Biochemist: This site on an ANTAR domain-containing protein from Gammaproteobacteria mixes arginines, hydrophobic side chains and exposed backbone across helices, strands and loops. How does an antibody Fv satisfy them all?

The target sequence is: MEYNAKVNELLRTLRTLRVLVLHPHDREGEILIEQLNRIGCQVETSWPLPATLPPTSDIVFVTVKENALDELRDVCNDDRPLMPTLIAMIDYESPLVLQAVIDINADAVMTRPIRSIGVLTNLVAARQVWLREKYHREKVYKLQRKVKGIQKISQAKTILMTAKQITEDEAYKLIRERAMSKRVTTEEMAVSIINANELLQSI

The starting design is: VH: EVKLVESGGGLVKPGGSLKLSCAASGFSIKNYWMSWVRQTADKRLEWVASINGEDITDYSGSVKGRFTISRDIARNILYLQMSSLRSEDTAMYYCARGLKFFTSLEHWGQGTLVTVSS VL: DVVVTQTPLSLPVSLGDQASISCRSSEVAPPLTGYNNIEWYLQKPGQSPKLLIYKIPFRAPGVPDRFSGSGSGTDFTLKISRVEAEDLGVYYCFDLRAGSSKFGGGTKLEIK

Computed backbone of the complex, before any changes:
């Protein structure tokens, strides 16, 4: 059946993901670990909360305790380029707990006691949320670099237009031809022109 | 001390069967992803099969349906049952253990040679 | 099927040189993974392969920091900043995927 083949392919992709479980060492924690192993994930456990999240983890299930919210924020709010998918596990929906879940940017929330039927669903949903955010961050970064490059080329054109008394089209063509000749990008050539102009003005 | 010792290799005719064993010591295979990887005479490496602590298995397309990975936790032994053997299955077969909680192959045995020839 | 291509096939070096080995996967990452999981292994003469780099850029325990892995998408690189005699052997990249994990063809690092 097409549906069964599609689900099996999804489950296969999860087998390469590294999952960290931050949960007290008890029977409920064992149920979660057993279910993740049945899915086929590579599972590591740690408790109490570590000082920092291991950079090798793809997905982190983290237990939120009201008496350790500052520790939770310290662990989960690391200044790194790529955070793992975070799934918060909560006992109660208190305002302090909900604020902490927001503060760590959890990709999903599960209530305790953890039921085996909900583990796969929350894992897939949380990972999809995380992937969308990663895609958008990368797209914004690429667009910001492109805008900076356009600004550099525009600045270099203005320099050449003034220095050589040529049109904008002629200046752009000159930048392109020099870039091709030197086997660099148009942006790199523009930066060189800007730097050279800056040096001449400092003299 | 982690140690992996493969055995059961030998000469077998095409279409034959062979069962490889990997005796593990210094750790319990229950807690790790365990794998078979083979190396042909031209030094190319090929991942063959893997199994985890919940008996979740994965096979390369070249061996799926012909090979079965299994284990005996009580004896701490990993197995590879090979059937319908072909000349291209001729290789040195390595047993490997993943990094703790990872499939990345940290510890390798010394290998056992399987030759499929008339 | 995933095809994993390594270049060069042979890399002669002098001791102390920088070395660079390329690995290309023919397919992009599966939807839920978010990356191609590329690993690097070294097989010294007469030995079993050993893990060098996993989940780019992480080094396996005991691997010196002169080894570095980088890349994204489908293109990956292993660099050795200063080659030592103990680094000689065959380097393999490994594209880790459920059901279709593949090794590259290998790159032999050898003395000129």
């Amino acid at each position: 059946m097409e549906y069964n083949a599609k689900v099996n392919e999804l489950l296969r992709t999860l087998r390469t993901l590294r999952v960290l479980v931050l949960h007290p060492h008890d029977r409920e924690g064992e149920i979660l670990i057993e279910q993740l192993n049945r899915i086929g994930c590579q599972v590591e456990t740690s408790w109490p909360l570590p000082a920092t999240l291991p950079p090798t983890s793809d997905i982190v299930f983290v237990t939120v305790k009201e008496n350790a919210l500052d520790e939770l924020r310290d662990v989960c709010n690391d200044d790194r380029p790529l955070m793992p998918t975070l799934i918060a596990m909560i006992d109660y929906e208190s305002p302090l707990v909900l604020q902490a879940v927001i503060d760590i940017n959890a990709d999903a929330v599960m209530t305790r006691p953890i039921r085996s039927i909900g583990v796969l669903t929350n894992l897939v949903a949380a990972r999809q949320v995380w992937l969308r955010e990663k895609y958008h961050r990368e797209k914004v970064y690429k667009l910001q670099r492109k805008v900076k490059g356009i600004q550099k080329i525009s600045q270099a054109k203005t320099i050449l237009m003034t220095a050589k008394q040529i049109t904008e089209d002629e200046a752009y063509k000159l930048i392109r031809e020099r870039a091709m000749s030197k086997r660099v990008t148009t942006e790199e050539m523009a930066v060189s022109i800007i730097n050279a102009n800056e040096l001449l003005q400092s003299i | 001390e982690v140690k992996l010792v493969e055995s059961g290799g030998g000469l077998v005719k095409p279409g034959g069967s062979l069962k490889l064993s990997c005796a593990a010591s210094g750790f319990s295979i229950k807690n790790y992803w365990m794998s078979w990887v083979r190396q042909t005479a031209d030094k190319r490496l090929e991942w063959v099969a893997s199994i985890n602590g919940e008996d979740i298995t994965d096979y390369s397309g070249s061996v799926k349906g012909r090979f079965t990975i299994s284990r005996d936790i009580a004896r701490n032994i990993l197995y590879l049952q090979m059937s319908s053997l072909r000349s291209e299955d001729t290789a040195m077969y390595y047993c490997a253990r993943g990094l703790k909680f990872f499939t990345s192959l940290e510890h390798w045995g010394q290998g056992t040679l399987v030759t499929v020839s008339s | 099927d995933v095809v994993v291509t390594q270049t060069p096939l042979s890399l002669p070096v002098s001791l102390g040189d920088q070395a660079s080995i390329s690995c290309r996967s023919s397919e992009v990452a599966p939807p839920l993974t978010g990356y191609n999981n590329i690993e690097w292994y070294l097989q010294k003469p007469g030995q079993s392969p050993k893990l060098l780099i996993y989940k780019i850029p992480f080094r396996a325990p005991g691997v010196p920091d002169r080894f570095s892995g980088s890349g994204s998408g489908t293109d990956f690189t292993l660099k050795i900043s200063r080659v030592e005699a103990e680094d000689l052997g065959v380097y393999y990249c490994f594209d880790l995927r459920a059901g279709s994990s593949k090794f590259g063809g290998g790159t032999k690092l050898e003395i000129k």

Structural biologist: Every structure and outcome here is computed, not measured. Binder residues carry HC or LC, for heavy or light chain, and unmarked residues are the target's. Numbering is sequential along each chain.

Biochemist: The first trial puts tyrosine in place of LC Leu32, which packs against Leu10, Leu14, Arg127 and Gln128 and hydrogen-bonds to Arg127 through its backbone. Tighter, looser or the same?

Structural biologist: Far looser, by prediction, with no reliable pose. This helical pocket probably fits leucine but not a long polar ring.

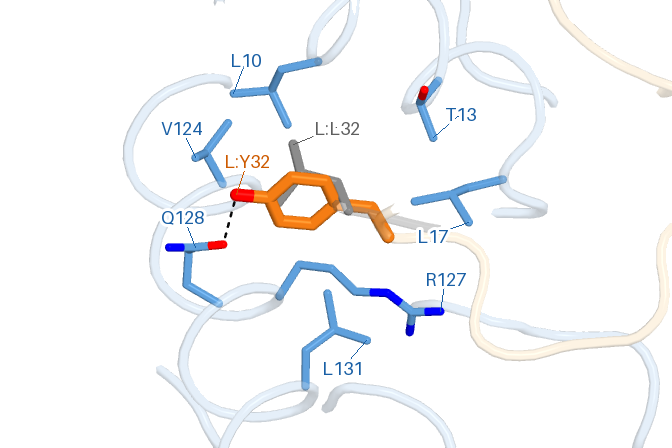
Tyrosine in place of LC Leu32 near Leu10, Arg127 and Gln128, with the old side chain gray, the new one orange and target residues blue. Each close-up shows one of several predicted models, with close polar atoms joined by dashes; the text goes by what most predictions agree on, which may be fewer bonds.

Biochemist: LC Tyr35, in the same loop, packs on Asp58 and hydrogen-bonds to it. Does leucine there make a better binder?

Structural biologist: No, a far poorer one is predicted, and its placement is uncertain. Ring and hydroxyl go together, so this trial cannot separate their roles.

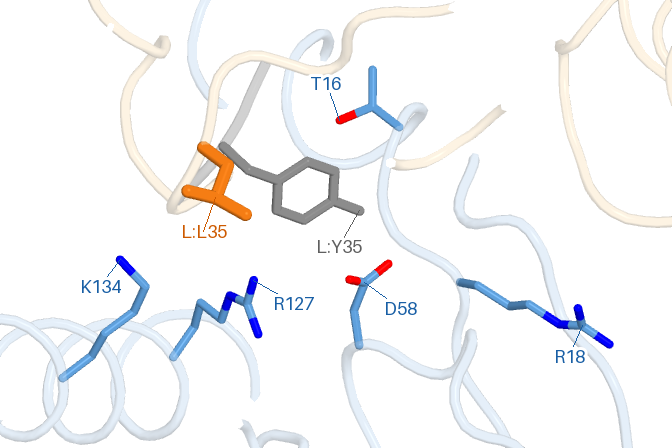
Leucine in place of LC Tyr35, with Thr16, Arg18 and Asp58.

Biochemist: LC Phe58, in CDR-L2, lies against Pro55 and Thr56. Does proline in its place outperform the starting design?

Structural biologist: It is predicted to underperform badly, again without a dependable pose. Proline offers less surface and may distort the loop.

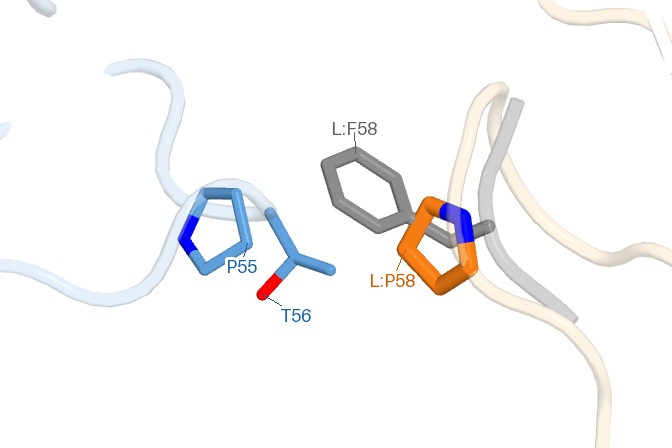
Proline in place of LC Phe58, with Pro55 and Thr56.

Biochemist: In CDR-H2, HC Glu54 packs on Asn37 and Arg38. Would asparagine in its place loosen the hold?

Structural biologist: No, the predicted hold tightens, and this becomes the working design. HC Asn54 packs on Asn37 and hydrogen-bonds to its backbone, though LC Pro30 leaves Thr13. A short amide seems to suit this backbone better than a longer acid, even with an arginine nearby.

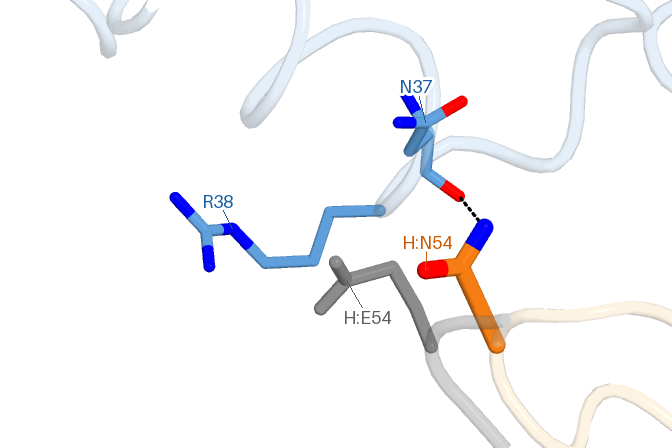
Asparagine in place of HC Glu54, with Asn37 and Arg38.

Biochemist: HC Ile56 now rests on Arg15. Is phenylalanine in its place an improvement?

Structural biologist: Yes, a predicted improvement, and it is carried forward. The ring spans Arg15, Ile39 and Gly40, plausibly covering more surface. HC Trp33 also reaches Arg15, HC Asn54 moves its hydrogen bond to the Cys41 backbone, and HC Lys64 no longer sits near the like-charged Arg12.

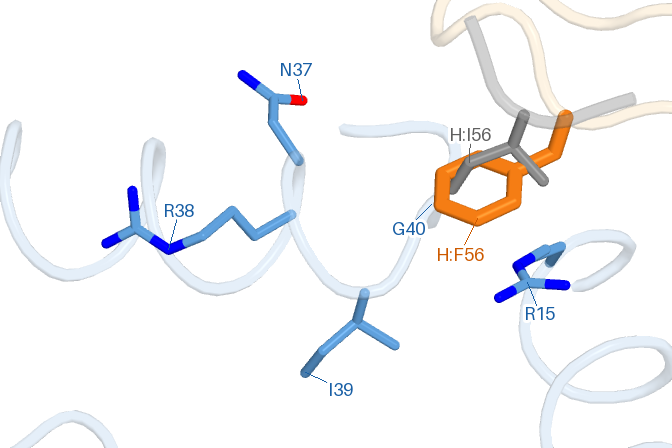
Phenylalanine in place of HC Ile56, with Arg15, Ile39 and Gly40.

Biochemist: HC Phe101, in CDR-H3, contacts Arg18, Val43 and Glu44. True or false: tyrosine in its place favors binding.

Structural biologist: False; predicted binding is about the same, so phenylalanine stays. Tyrosine keeps Arg18 and Glu44 but loses Val43, while the HC Gly53 backbone gains a hydrogen bond to Gln42. The hydroxyl appears to add little.

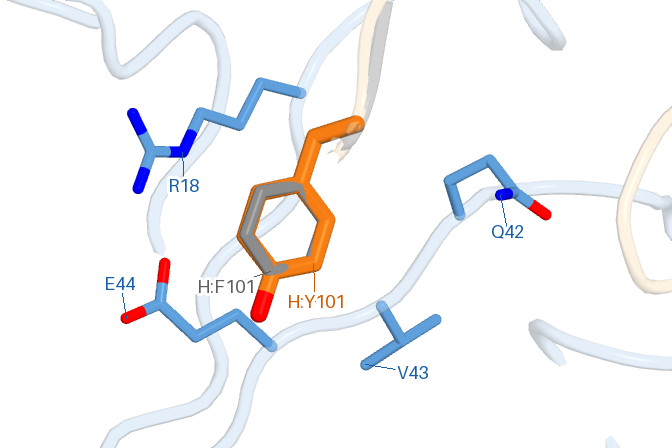
Tyrosine in place of HC Phe101, with Arg18, Val43 and Glu44.

Biochemist: LC Pro31 only grazes Glu9 and Thr13. What is the verdict on threonine in its place?

Structural biologist: Looser, in the prediction. Threonine just brushes Thr13, LC Lys55 loses its packing on Thr56, and HC Lys64 approaches Arg12 again. Proline may help by stiffening the loop that presents LC Leu32.

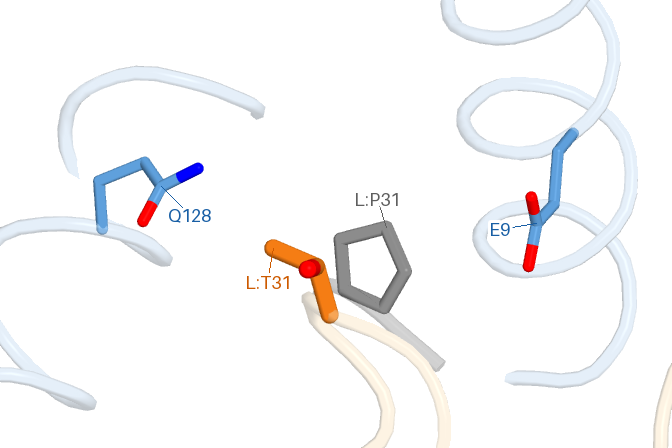
Threonine in place of LC Pro31, with Glu9 and Gln128.

Biochemist: The framework residue LC Tyr54 packs on Thr56. Is the version with arginine there the better binder?

Structural biologist: No, it is predicted to be much poorer. Arginine still meets Thr56, but LC Lys55 and LC Phe58 stop packing on it, and HC Lys64 nears Arg12. A positive charge beside LC Lys55 may unsettle the whole cluster.

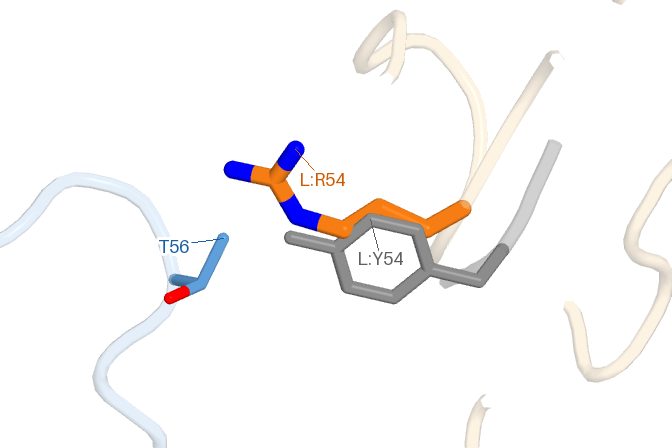
Arginine in place of LC Tyr54, with Thr56.

Biochemist: HC Phe102 touches Arg18 and Thr56. Does leucine in its place outperform the working design?

Structural biologist: It is predicted to, and it joins the working design. Leucine keeps only Arg18, but HC Trp33 gains Thr16, HC Asn52 packs on Gln42, and the HC Gly53 backbone hydrogen-bonds to Gln42. Less bulk probably lets the heavy chain settle closer.

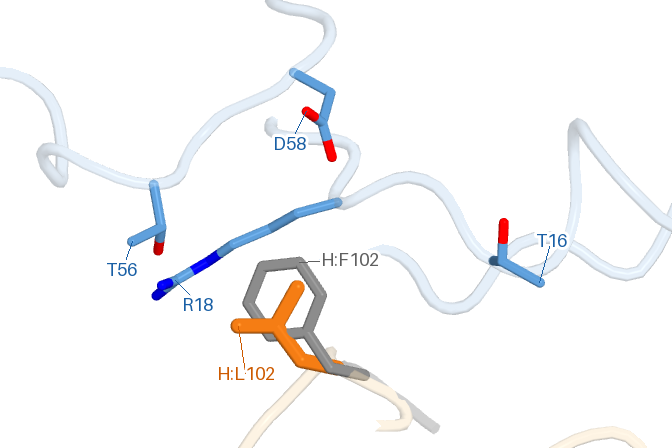
Leucine in place of HC Phe102, with Thr16, Arg18 and Thr56.

Biochemist: LC Ala98, in CDR-L3, sits against Arg12. Would tyrosine in its place loosen the hold?

Structural biologist: Yes, the modelled hold loosens. Tyrosine reaches no further partner, and although LC Tyr35 picks up Leu17, HC Trp33 loses Thr16. The ring may nudge this helix out of position.

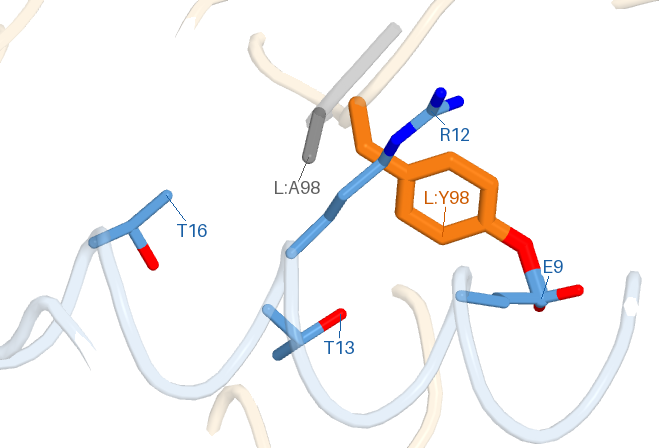
Tyrosine in place of LC Ala98, with Arg12, Thr13 and Thr16.

Biochemist: HC Asn54 packs on Asn37 and hydrogen-bonds to the Cys41 backbone. Is methionine in its place an improvement?

Structural biologist: No, it is a large predicted step backward. Methionine lies against Glu34 and Asn37 without that bond. HC Asn52 switches from the Gly40 backbone to that of Asn37, and HC Trp33 trades Arg15 and Thr16 for Gly40. Like glutamate, methionine is longer and lacks an amide donor, which may explain the shift.

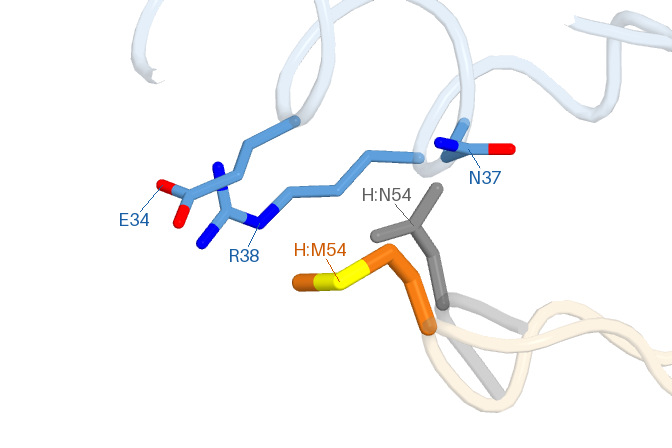
Methionine in place of HC Asn54, with Glu34, Asn37 and Arg38, and the old binder laid onto the new pose.

Biochemist: HC Asn52 hydrogen-bonds to the Gly40 backbone and packs on Gln42. True or false: tyrosine in its place favors binding.

Structural biologist: False; it strongly disfavors predicted binding, and no trustworthy pose emerges. A ring probably cannot fit where the small amide meets the backbone.

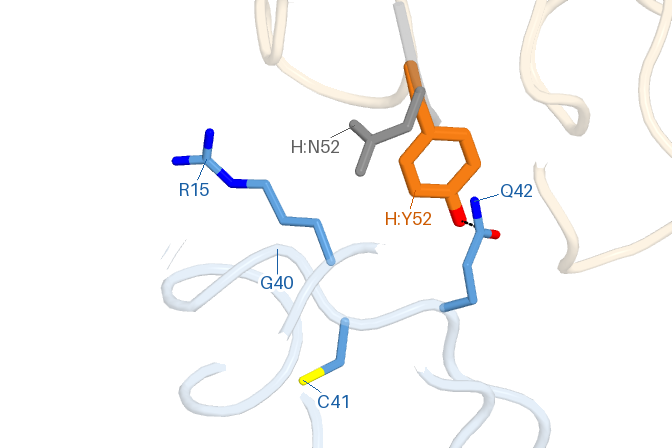
Tyrosine in place of HC Asn52, with Arg15, Gly40 and Gln42.

Biochemist: HC Asn31, in CDR-H1, is at the fringe of Gln42. With leucine in its place, is binding tighter, looser or the same?

Structural biologist: About the same, as computed, so asparagine stays. The new residue hydrogen-bonds to Gln42, but through its backbone, which needs no particular side chain.

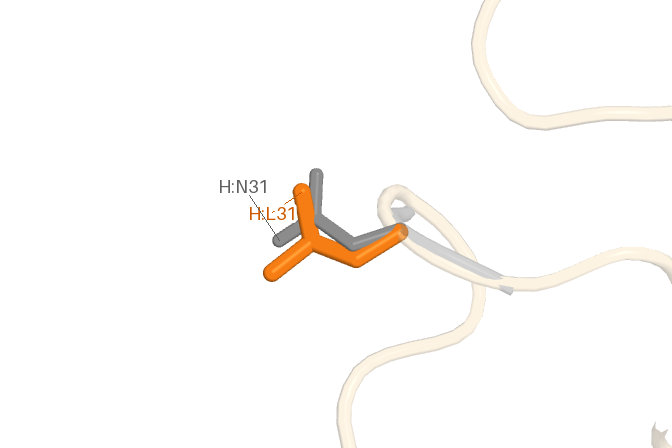
Leucine in place of HC Asn31, with no target residue close enough to draw.

Biochemist: LC Tyr35 now only skims Thr16, Leu17 and Asp58. Does phenylalanine in its place make a better binder?

Structural biologist: No, the two are predicted to be on par, and tyrosine stays. Phenylalanine packs on Asp58. Alongside the leucine trial, this suggests the ring matters more than the hydroxyl, though the surrounding design differs.

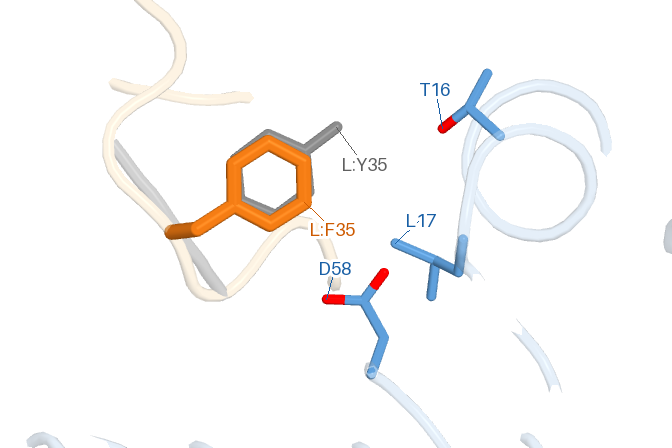
Phenylalanine in place of LC Tyr35, with Thr16, Leu17 and Asp58.

Biochemist: Does histidine in place of HC Asn31, with its faint Gln42 contact, outperform the working design?

Structural biologist: No, predicted performance is level, and the change is not kept. Histidine makes the same backbone bond to Gln42 as leucine, so this side chain seems largely a bystander.

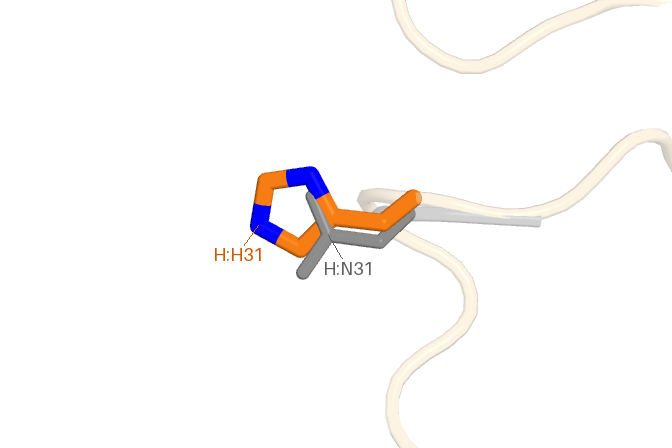
Histidine in place of HC Asn31, with no target residue close enough to draw.

Biochemist: HC Gly53 hydrogen-bonds to Gln42 through its backbone. Would serine in its place loosen the hold?

Structural biologist: Yes, it is predicted to loosen. The bond disappears and HC Asn52 stops packing on Gln42, despite small contacts gained elsewhere. Glycine probably allows a turn or close approach that serine hinders.

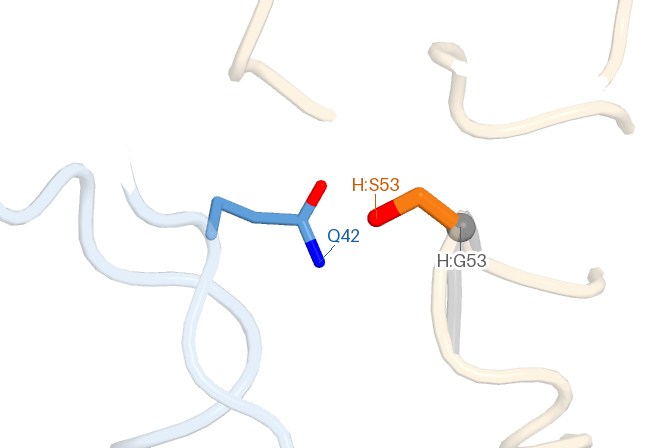
Serine in place of HC Gly53, with Gln42.

Biochemist: Which design comes out best overall?

Structural biologist: The one with HC Asn54, HC Phe56 and HC Leu102. It is predicted to bind far better than the start, with a confidently modelled interface.

Its sequence is: VH: EVKLVESGGGLVKPGGSLKLSCAASGFSIKNYWMSWVRQTADKRLEWVASINGNDFTDYSGSVKGRFTISRDIARNILYLQMSSLRSEDTAMYYCARGLKFLTSLEHWGQGTLVTVSS VL: DVVVTQTPLSLPVSLGDQASISCRSSEVAPPLTGYNNIEWYLQKPGQSPKLLIYKIPFRAPGVPDRFSGSGSGTDFTLKISRVEAEDLGVYYCFDLRAGSSKFGGGTKLEIK

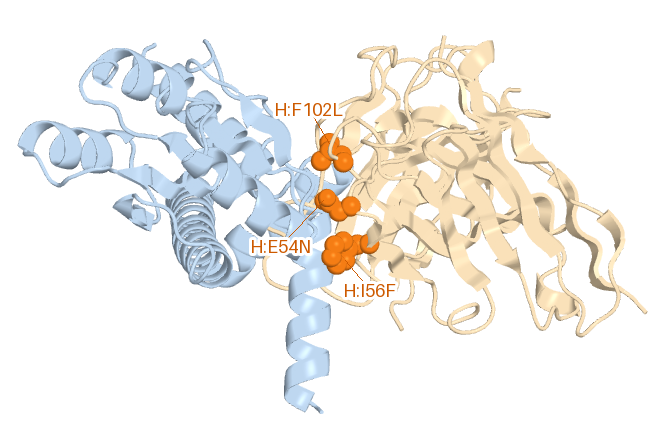
The final complex, with the target pale blue, the binder pale orange and the changed side chains as orange spheres.

Biochemist: So what does this target want from a binder?

Structural biologist: The predictions favor short amides at HC Asn52 and HC Asn54, bonding to the backbone of Gly40 and Cys41, with HC Gly53 between them. They favor aromatic cover over Arg15, from HC Phe56 beside HC Trp33, and both HC Phe101 and the more compact HC Leu102 against Arg18.

On the light chain, they favor LC Leu32 in the helical pocket, LC Pro31 before it, a ring at LC position 35 and a small LC Ala98. LC Tyr54 and LC Phe58 flank Thr56, while LC Lys55 forms a salt bridge with Asp58.

They argue against tyrosine at LC 32, LC 98 or HC 52, long side chains at HC 54, arginine at LC 54 and proline at LC 58. The side chain at HC 31, and a hydroxyl at HC 101 or LC 35, appear to make little difference.